The target is a GIY-YIG domain-containing protein from a Dehalococcoidia bacterium, possibly just one of its domains.

Target sequence: MARNVYVLLNFTRKERYYGTTEKPVRQRVKEQRSGGTIAIRHWNWARDDIRYRTLATGLPDSKAIEKAHKLESRKPPKGWKTIQTGGR

The starting design is an 86-residue minibinder: QSKAFKKVLKEVQASLAELRAEIRALAAKGKNAESAEKGFELVIDRSGELFDIVTKNISDKDEKTILKDMIWKIISAIGDLVDAMQ

Folding the sequences together gives this model.
């Protein structure tokens, strides 16, 4: 299966979330905007400045999950937090 | 387009050009995980500063959307330079 890796950046809260998906990233983010992702349920998609970026496309499932896990463990920029459940 | 929009657009464009040059300078010093990490920090910090400038100085919703979307499009292209450093 082909799996993509992406990041959500919440500039209002200075929080980032790494995720993987088999869907086009823009479609997955649209679904997350509608709710249902527990790790970021405190985000206000209507008021927060949230942007996304694709980091890799078309990886095997294990490689995408490994990449997301590695990114999640990196030190965030000053003043930022990384949401720890995005490697799944 | 409002006077505020034109003024902010000029500031944003100048700041993005400066960021691009900073990222290229980082890449010229070495393409590795350390410089890529610094590059990502610069990209995130500058994006936040520019979004704040737009929010503080632009009251029209459509003008805000245009500027923020433009910033992020250019930021994403600069982010590709940072990705190439890894």
């Amino acid at each position: 299966m082909a799996r993509n890796v992406y990041v959500l950046l919440n500039f209002t809260r200075k929080e980032r979330y790494y995720g993987t998906t088999e869907k086009p990233v823009r479609q997955r983010v649209k679904e997350q905007r509608s709710g249902g992702t527990i790790a970021i349920r405190h985000w206000n998609w209507a008021r927060d400045d949230i942007r996304y970026r694709t980091l890799a496309t078309g990886l095997p499932d294990s490689k995408a999950i490994e990449k997301a896990h590695k990114l999640e463990s990196r030190k965030p920029p000053k003043g930022w937090k990384t949401i720890q459940t995005g490697g799944r | 387009q409002s006077k505020a929009f034109k003024k902010v657009l000029k500031e944003v464009q100048a700041s993005l050009a400066e960021l691009r040059a900073e990222i290229r300078a980082l890449a010229a010093k070495g393409k590795n995980a350390e410089s890529a990490e610094k590059g990502f920090e610069l990209v995130i910090d500058r994006s936040g500063e520019l979004f704040d400038i737009v929010t503080k100085n632009i009251s029209d919703k459509d003008e805000k959307t245009i500027l923020k979307d433009m910033i992020w499009k250019i930021i994403s292209a600069i982010g590709d330079l940072v990705d190439a450093m890894q």

The binder engages through helices 2 and 3. Its I44, F51 and W72 lie against a patch centered on the target's F11, with I44 also reaching L9, P77 and W80. Salt bridges join binder K68 to target D49, binder D69 to target R51, and binder D80 and D83 to target R53.

Every structure and binding effect here is a computed prediction, not a measurement. Each candidate is built on and compared with the incumbent, the best design so far. Swaps always name binder residues.

## Candidate 1: E37W + G79D

E37W + G79D is predicted to weaken binding sharply. E37 in helix 2 had grazed the target's K75, and the backbone of G79 in helix 3 had hydrogen-bonded to the target's R53. The candidate cannot be placed reliably, and neither swap can be singled out.

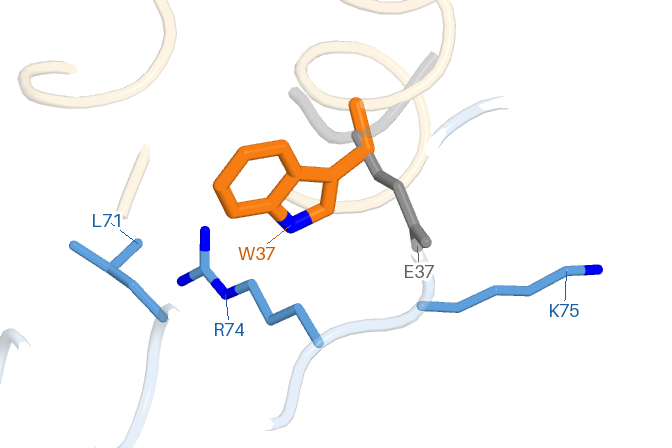
E37W overlaid on the earlier pose near target L71, R74 and K75, with the old side chain gray, the new one orange and target residues blue. These views use one predicted model apiece and draw its polar contacts as dashes; the text counts only contacts that most of the models share.

## Candidate 2: K68A

With K68A, predicted affinity decreases steeply. The helix 3 lysine lay against the target's D49 and formed a salt bridge with it, whereas alanine only brushes target R51. This comparison alone cannot show that the lost charge is the cause.

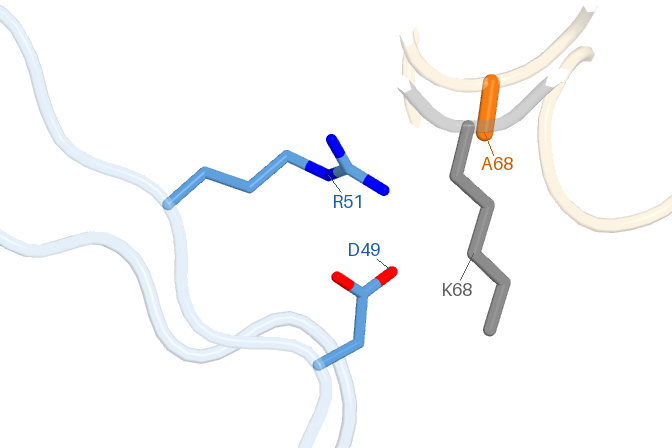
K68A with target D49 and R51.

## Candidate 3: D80Y

D80Y is predicted to be harmless, so the incumbent stays. This helix 3 position gives up its salt bridge to the target's R53. Elsewhere, binder W72 and S76 lose hydrogen bonds, while binder E37 pairs with target R74 and binder F40 meets target L55, perhaps in compensation.

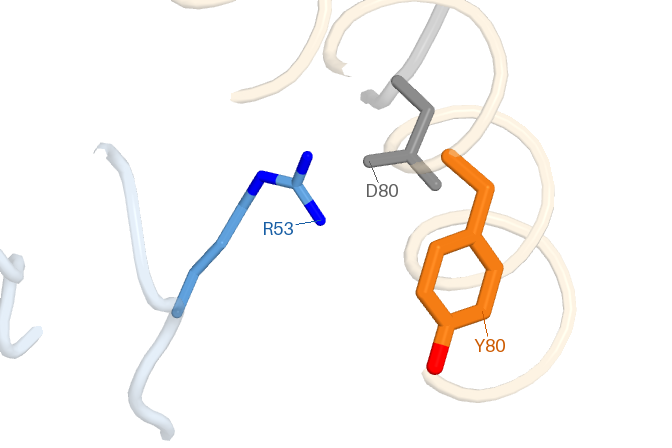
D80Y with target R53.

## Candidate 4: F51N

F51N is expected to hurt. The helix 2 phenylalanine rested against the target's F11, D49 and R51, but the smaller, polar asparagine just skims F11 and D49. The binder's K68 salt bridge and W72 hydrogen bond also disappear, suggesting that the ring steadies its neighbors.

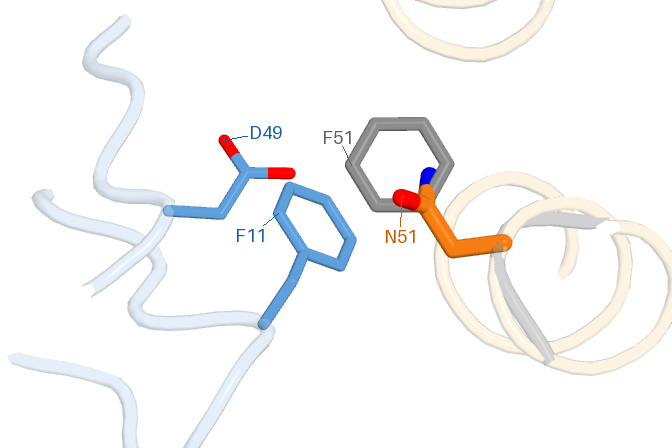
F51N near target F11 and D49, with the old binder overlaid on the new pose.

## Candidate 5: I44L

I44L leaves predicted affinity about level and is not kept. From helix 2, leucine reaches the target's L9, F11, P77 and W80 just as isoleucine did. This hydrophobic patch appears to accept either branching pattern.

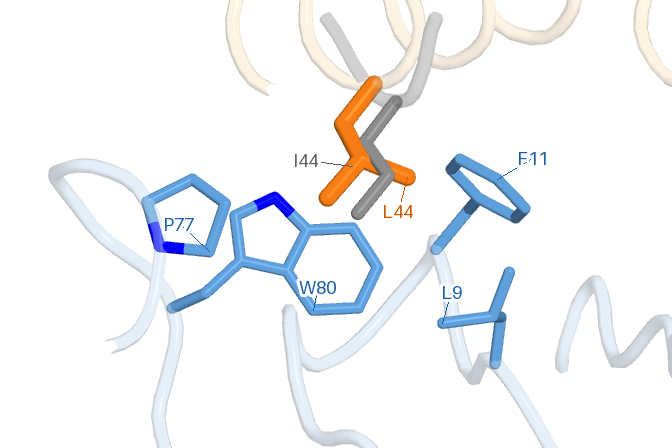
I44L among target L9, F11, P77 and W80.

## Candidate 6: F51L

The F51L candidate is predicted to bind far more weakly, and its placement is uncertain. Leucine is hydrophobic but lacks a flat aromatic face, which may be what suits the surface formed by the target's F11, D49 and R51.

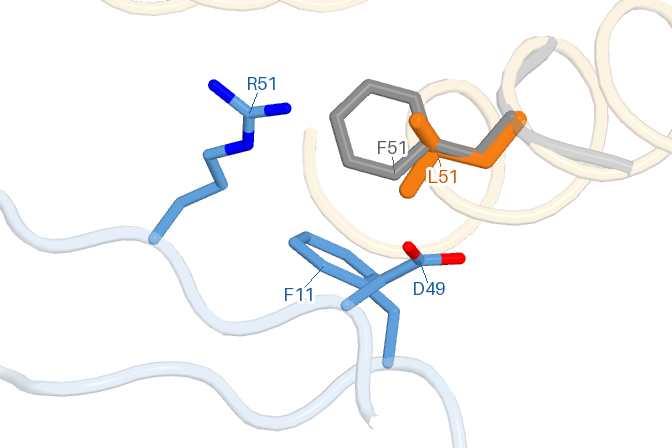
F51L overlaid on the earlier pose near target F11, D49 and R51.

## Candidate 7: K68H

K68H is predicted to be very harmful. Histidine is shorter than lysine and mostly neutral, so it is a poor partner for the target's D49. With no dependable model of the complex, though, the cause remains open.

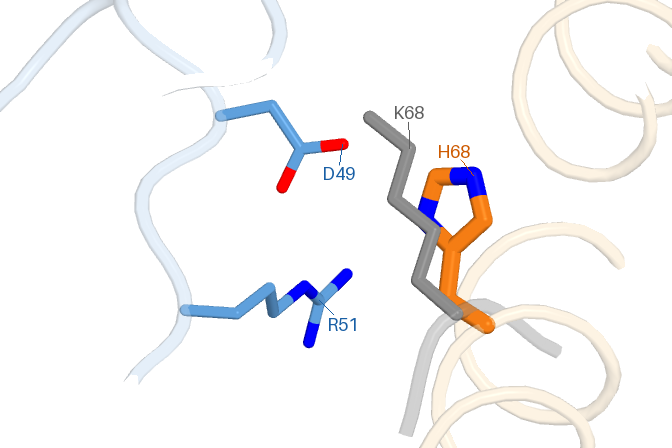
K68H with target D49 and R51.

## Candidate 8: Q86Y

Predicted affinity decreases with Q86Y, at the binder's C-terminus. Tyrosine keeps glutamine's hydrogen bond to the target's R74. Binder E37 gains a salt bridge to that arginine, while binder W72 loses its hydrogen bond to the backbone of target Y52. These changes do not clearly explain the decline.

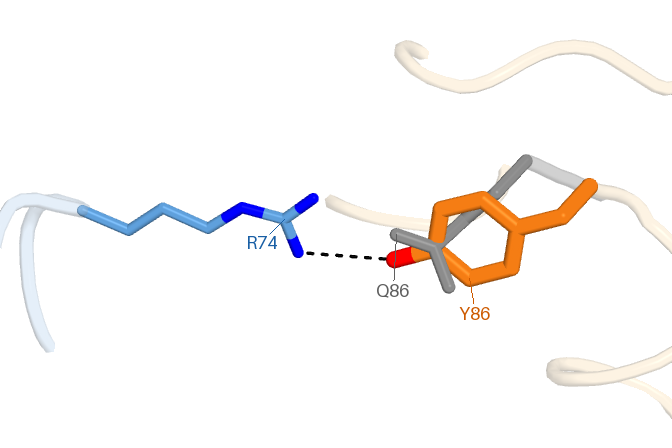
Q86Y with target R74.

## Candidate 9: G48N

G48N is expected to hurt badly. The helix 2 glycine sat just within reach of the target's F11, and the candidate has no credible pose. There may be little room here for a side chain.

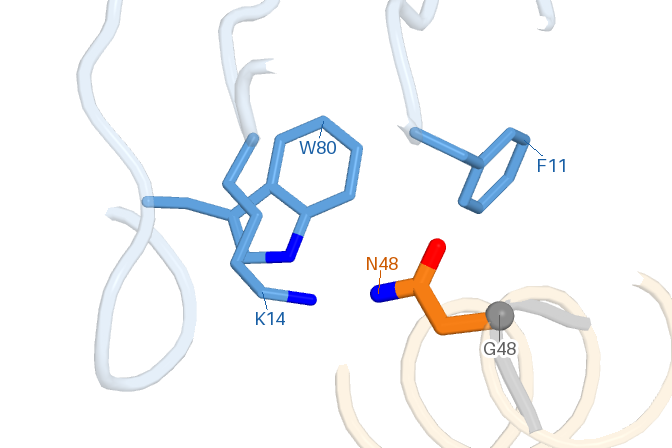
G48N overlaid on the earlier pose near target F11, K14 and W80.

## Candidate 10: F51E

F51E is predicted to weaken binding greatly. No trustworthy arrangement emerges. Glutamate removes the ring that met the target's F11 and would bring a negative charge near target D49, both plausible costs.

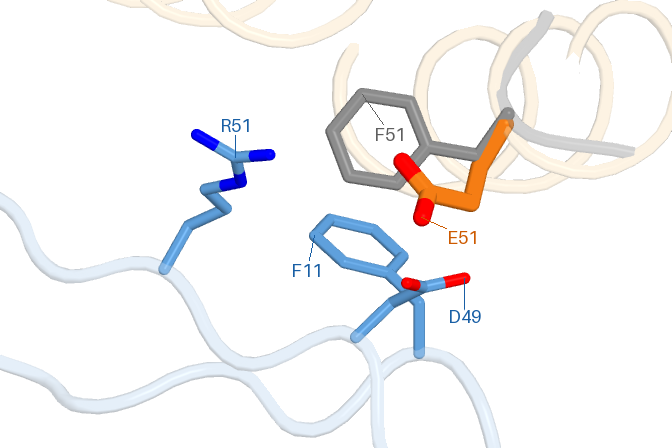
F51E overlaid on the earlier pose near target F11, D49 and R51.

## Candidate 11: K68E + G79D

For K68E + G79D, predicted affinity decreases sharply, and the binder's position is unresolved. One swap reverses the charge facing the target's D49, and the other adds a side chain where the binder's backbone met target R53. Both candidates carrying G79D have fared badly, but each had a second swap, so crowding there is only a suspicion.

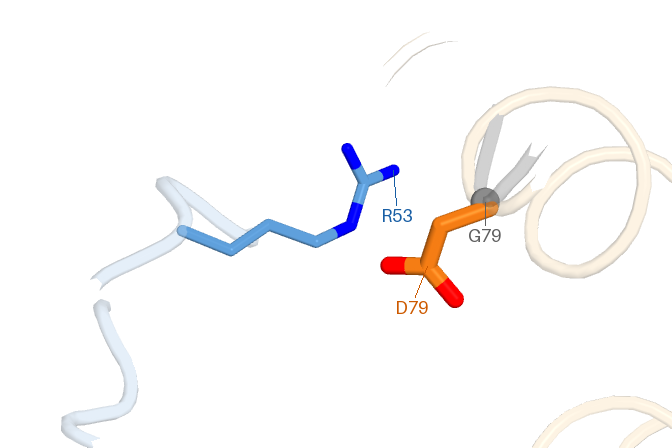
G79D overlaid on the earlier pose near target R53.

## Candidate 12: F51Q

With F51Q, the binder is predicted to bind much more weakly. The complex cannot be modelled with confidence. Glutamine is uncharged, so the missing ring beside the target's F11 looks like the common problem at this position. Why asparagine cost less is unexplained.

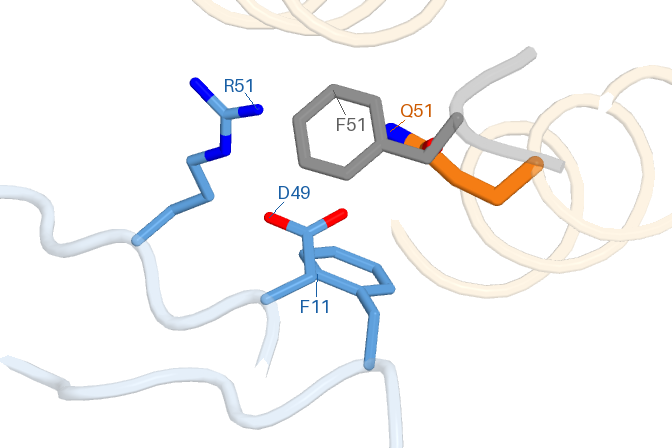
F51Q with target F11, D49 and R51.

## Candidate 13: E41N

E41N is predicted to strengthen binding greatly and becomes the incumbent. The helix 2 glutamate hardly reached the target's P77. Asparagine settles against that proline and hydrogen-bonds to the backbone of target K75. Binder E37 also bonds to that backbone, although binder S76 loses its bond to target R53. A short amide, able to donate and accept hydrogen bonds, seems well matched to this loop.

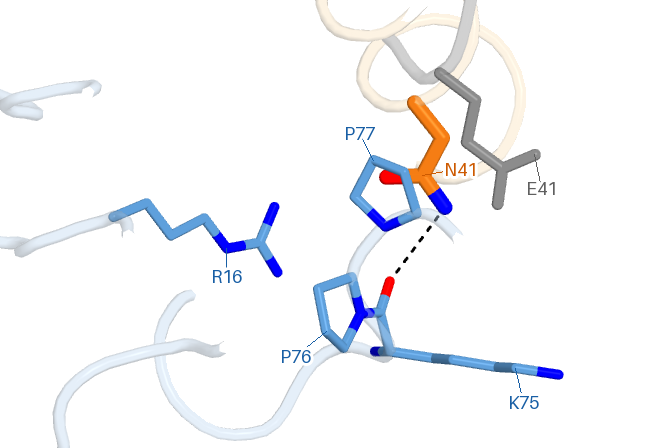
E41N near target R16, K75, P76 and P77.

## Candidate 14: A33E + S47A

A33E + S47A is expected to help, and both helix 2 swaps are carried forward. Position 33 had no consistent contact, and glutamate now lightly reaches the target's positively charged K70 and R74. Alanine 47 retains serine's contact with target F11 without the polar hydroxyl. Charge attraction or a better hydrophobic match could be responsible.

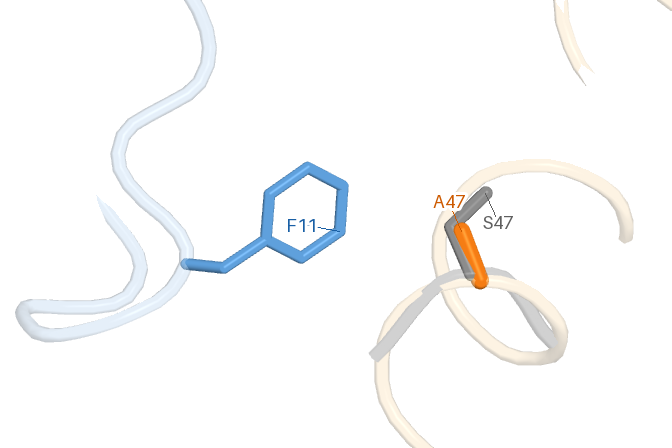
S47A with target F11.

## Candidate 15: D69Q

D69Q makes little difference to predicted affinity and is set aside. The helix 3 aspartate formed a salt bridge with the target's R51, while glutamine finds no lasting partner. That bridge appears dispensable here.

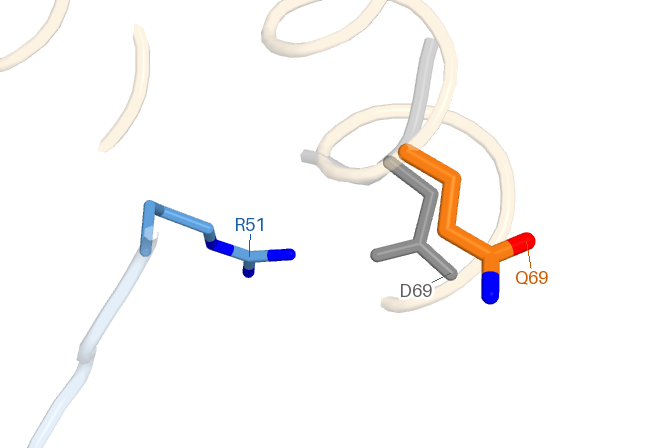
D69Q with target R51.

## Candidate 16: D45E

Predicted affinity increases with D45E, which joins the incumbent. The helix 2 aspartate only grazed the target's P77. Glutamate, one carbon longer, lies along target P77 and K78 and hydrogen-bonds to the K78 backbone. Binder N41 trades packing against target P76 for a bond to its backbone. The added reach probably outweighs the contacts binder W72 loses with target Y52 and R53.

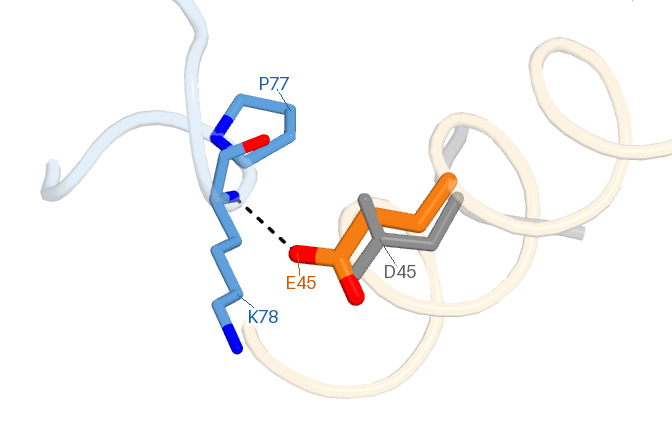
D45E with target P77 and K78.

## Candidate 17: T55Y + Q86Y

T55Y + Q86Y is predicted to be harmful. In helix 2, tyrosine 55 turns a faint contact with the target's D49 into hydrogen bonds to D49 and T12, while tyrosine 86 loses touch with target R74. Binder E37 and N41 lose bonds to the backbone of target K75 and P76, respectively, and binder I44 leaves target F11. These losses may outweigh the gains. Q86Y was unfavorable alone earlier, so T55Y's own effect is unknown.

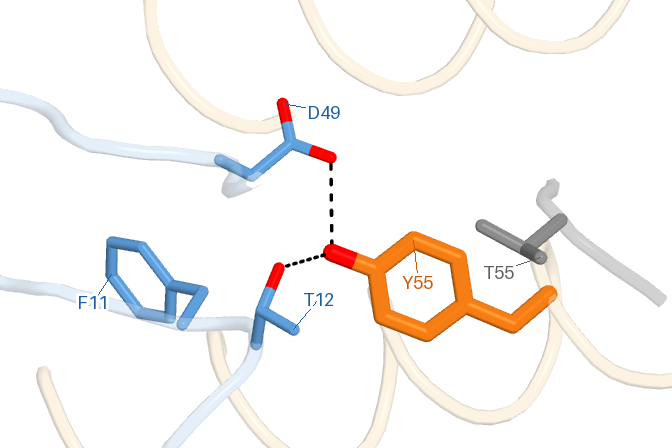
T55Y near target F11, T12 and D49.

## Candidate 18: K68E

K68E is predicted to be roughly neutral and is not adopted. The salt bridge to the target's D49 goes, and glutamate only skims target R51. Binder F51, D69 and W72 also lose contacts, while binder E37 gains one with target K75, and binder F40 with target R16 and P77. Alanine and histidine were costly here in the starting design, so the improved hold on the target's K75–K78 loop may have made lysine less important.

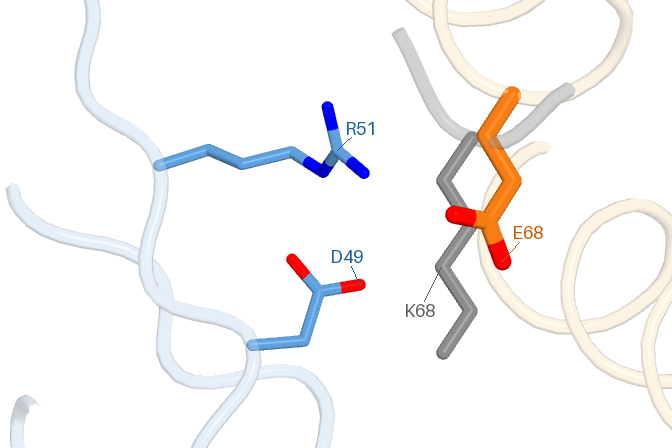
K68E with target D49 and R51.

## Candidate 19: N41Y + W72E

N41Y + W72E is predicted to weaken binding severely, leaving no reliable pose. The pair removes both the amide bonded to the backbone of the target's K75 and P76 and the helix 3 tryptophan covering target L9, F11 and R51. Either loss could matter.

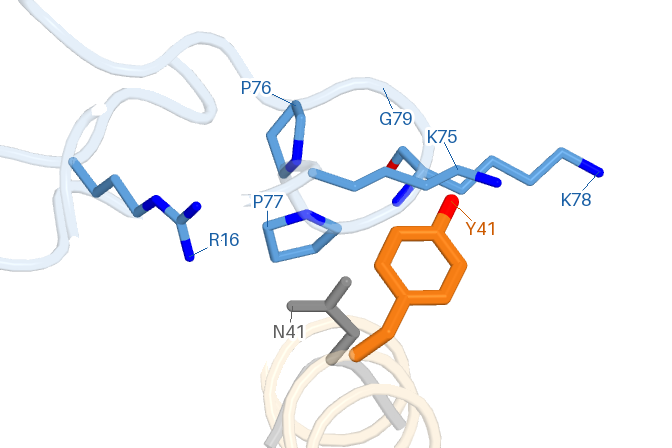
N41Y overlaid on the earlier pose near target R16, K75, P76, P77, K78 and G79.

## The final design

Candidate 16 is the best overall, combining A33E + E41N + D45E + S47A: QSKAFKKVLKEVQASLAELRAEIRALAAKGKNEESAEKGFNLVIERAGELFDIVTKNISDKDEKTILKDMIWKIISAIGDLVDAMQ

It is predicted to bind far more tightly than the starting design, with a confidently modelled interface. In this final model, binder E33 forms salt bridges with target K70 and R74.

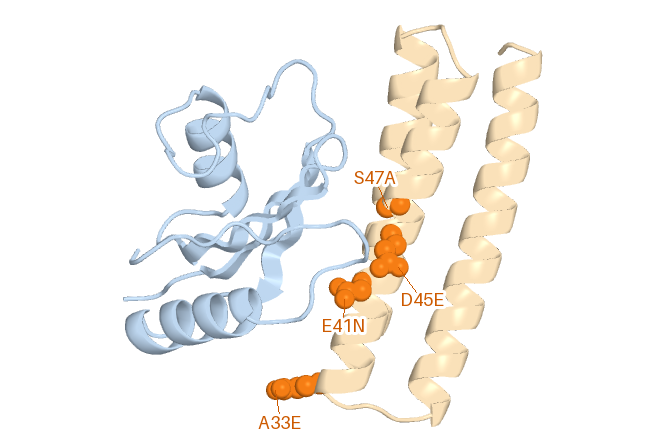
The final complex, with the target pale blue, the binder pale orange and side chains that differ from the start as orange spheres.

## What this target wants

The predictions favor hydrophobic cover around the target's L9 and F11. On the binder, that means phenylalanine at 51, isoleucine or leucine at 44, and probably tryptophan at 72, which was never swapped alone.

They also favor hydrogen bonds to the backbone of the target's K75–K78 loop, supplied by binder N41, E45 and E37. Asparagine at 41 gives the largest predicted gain. Glutamate at 33 and alanine at 47 are favored as a pair.

The binder's salt bridges appear more negotiable. Those from D69 and D80 can each go at little predicted cost. Lysine is the safest choice at 68, though glutamate is tolerated in the final design.

The predictions argue against non-aromatic residues at binder position 51, asparagine at 48 and tyrosine at 86. Aspartate at 79 is suspect too, although it was only tried alongside other swaps.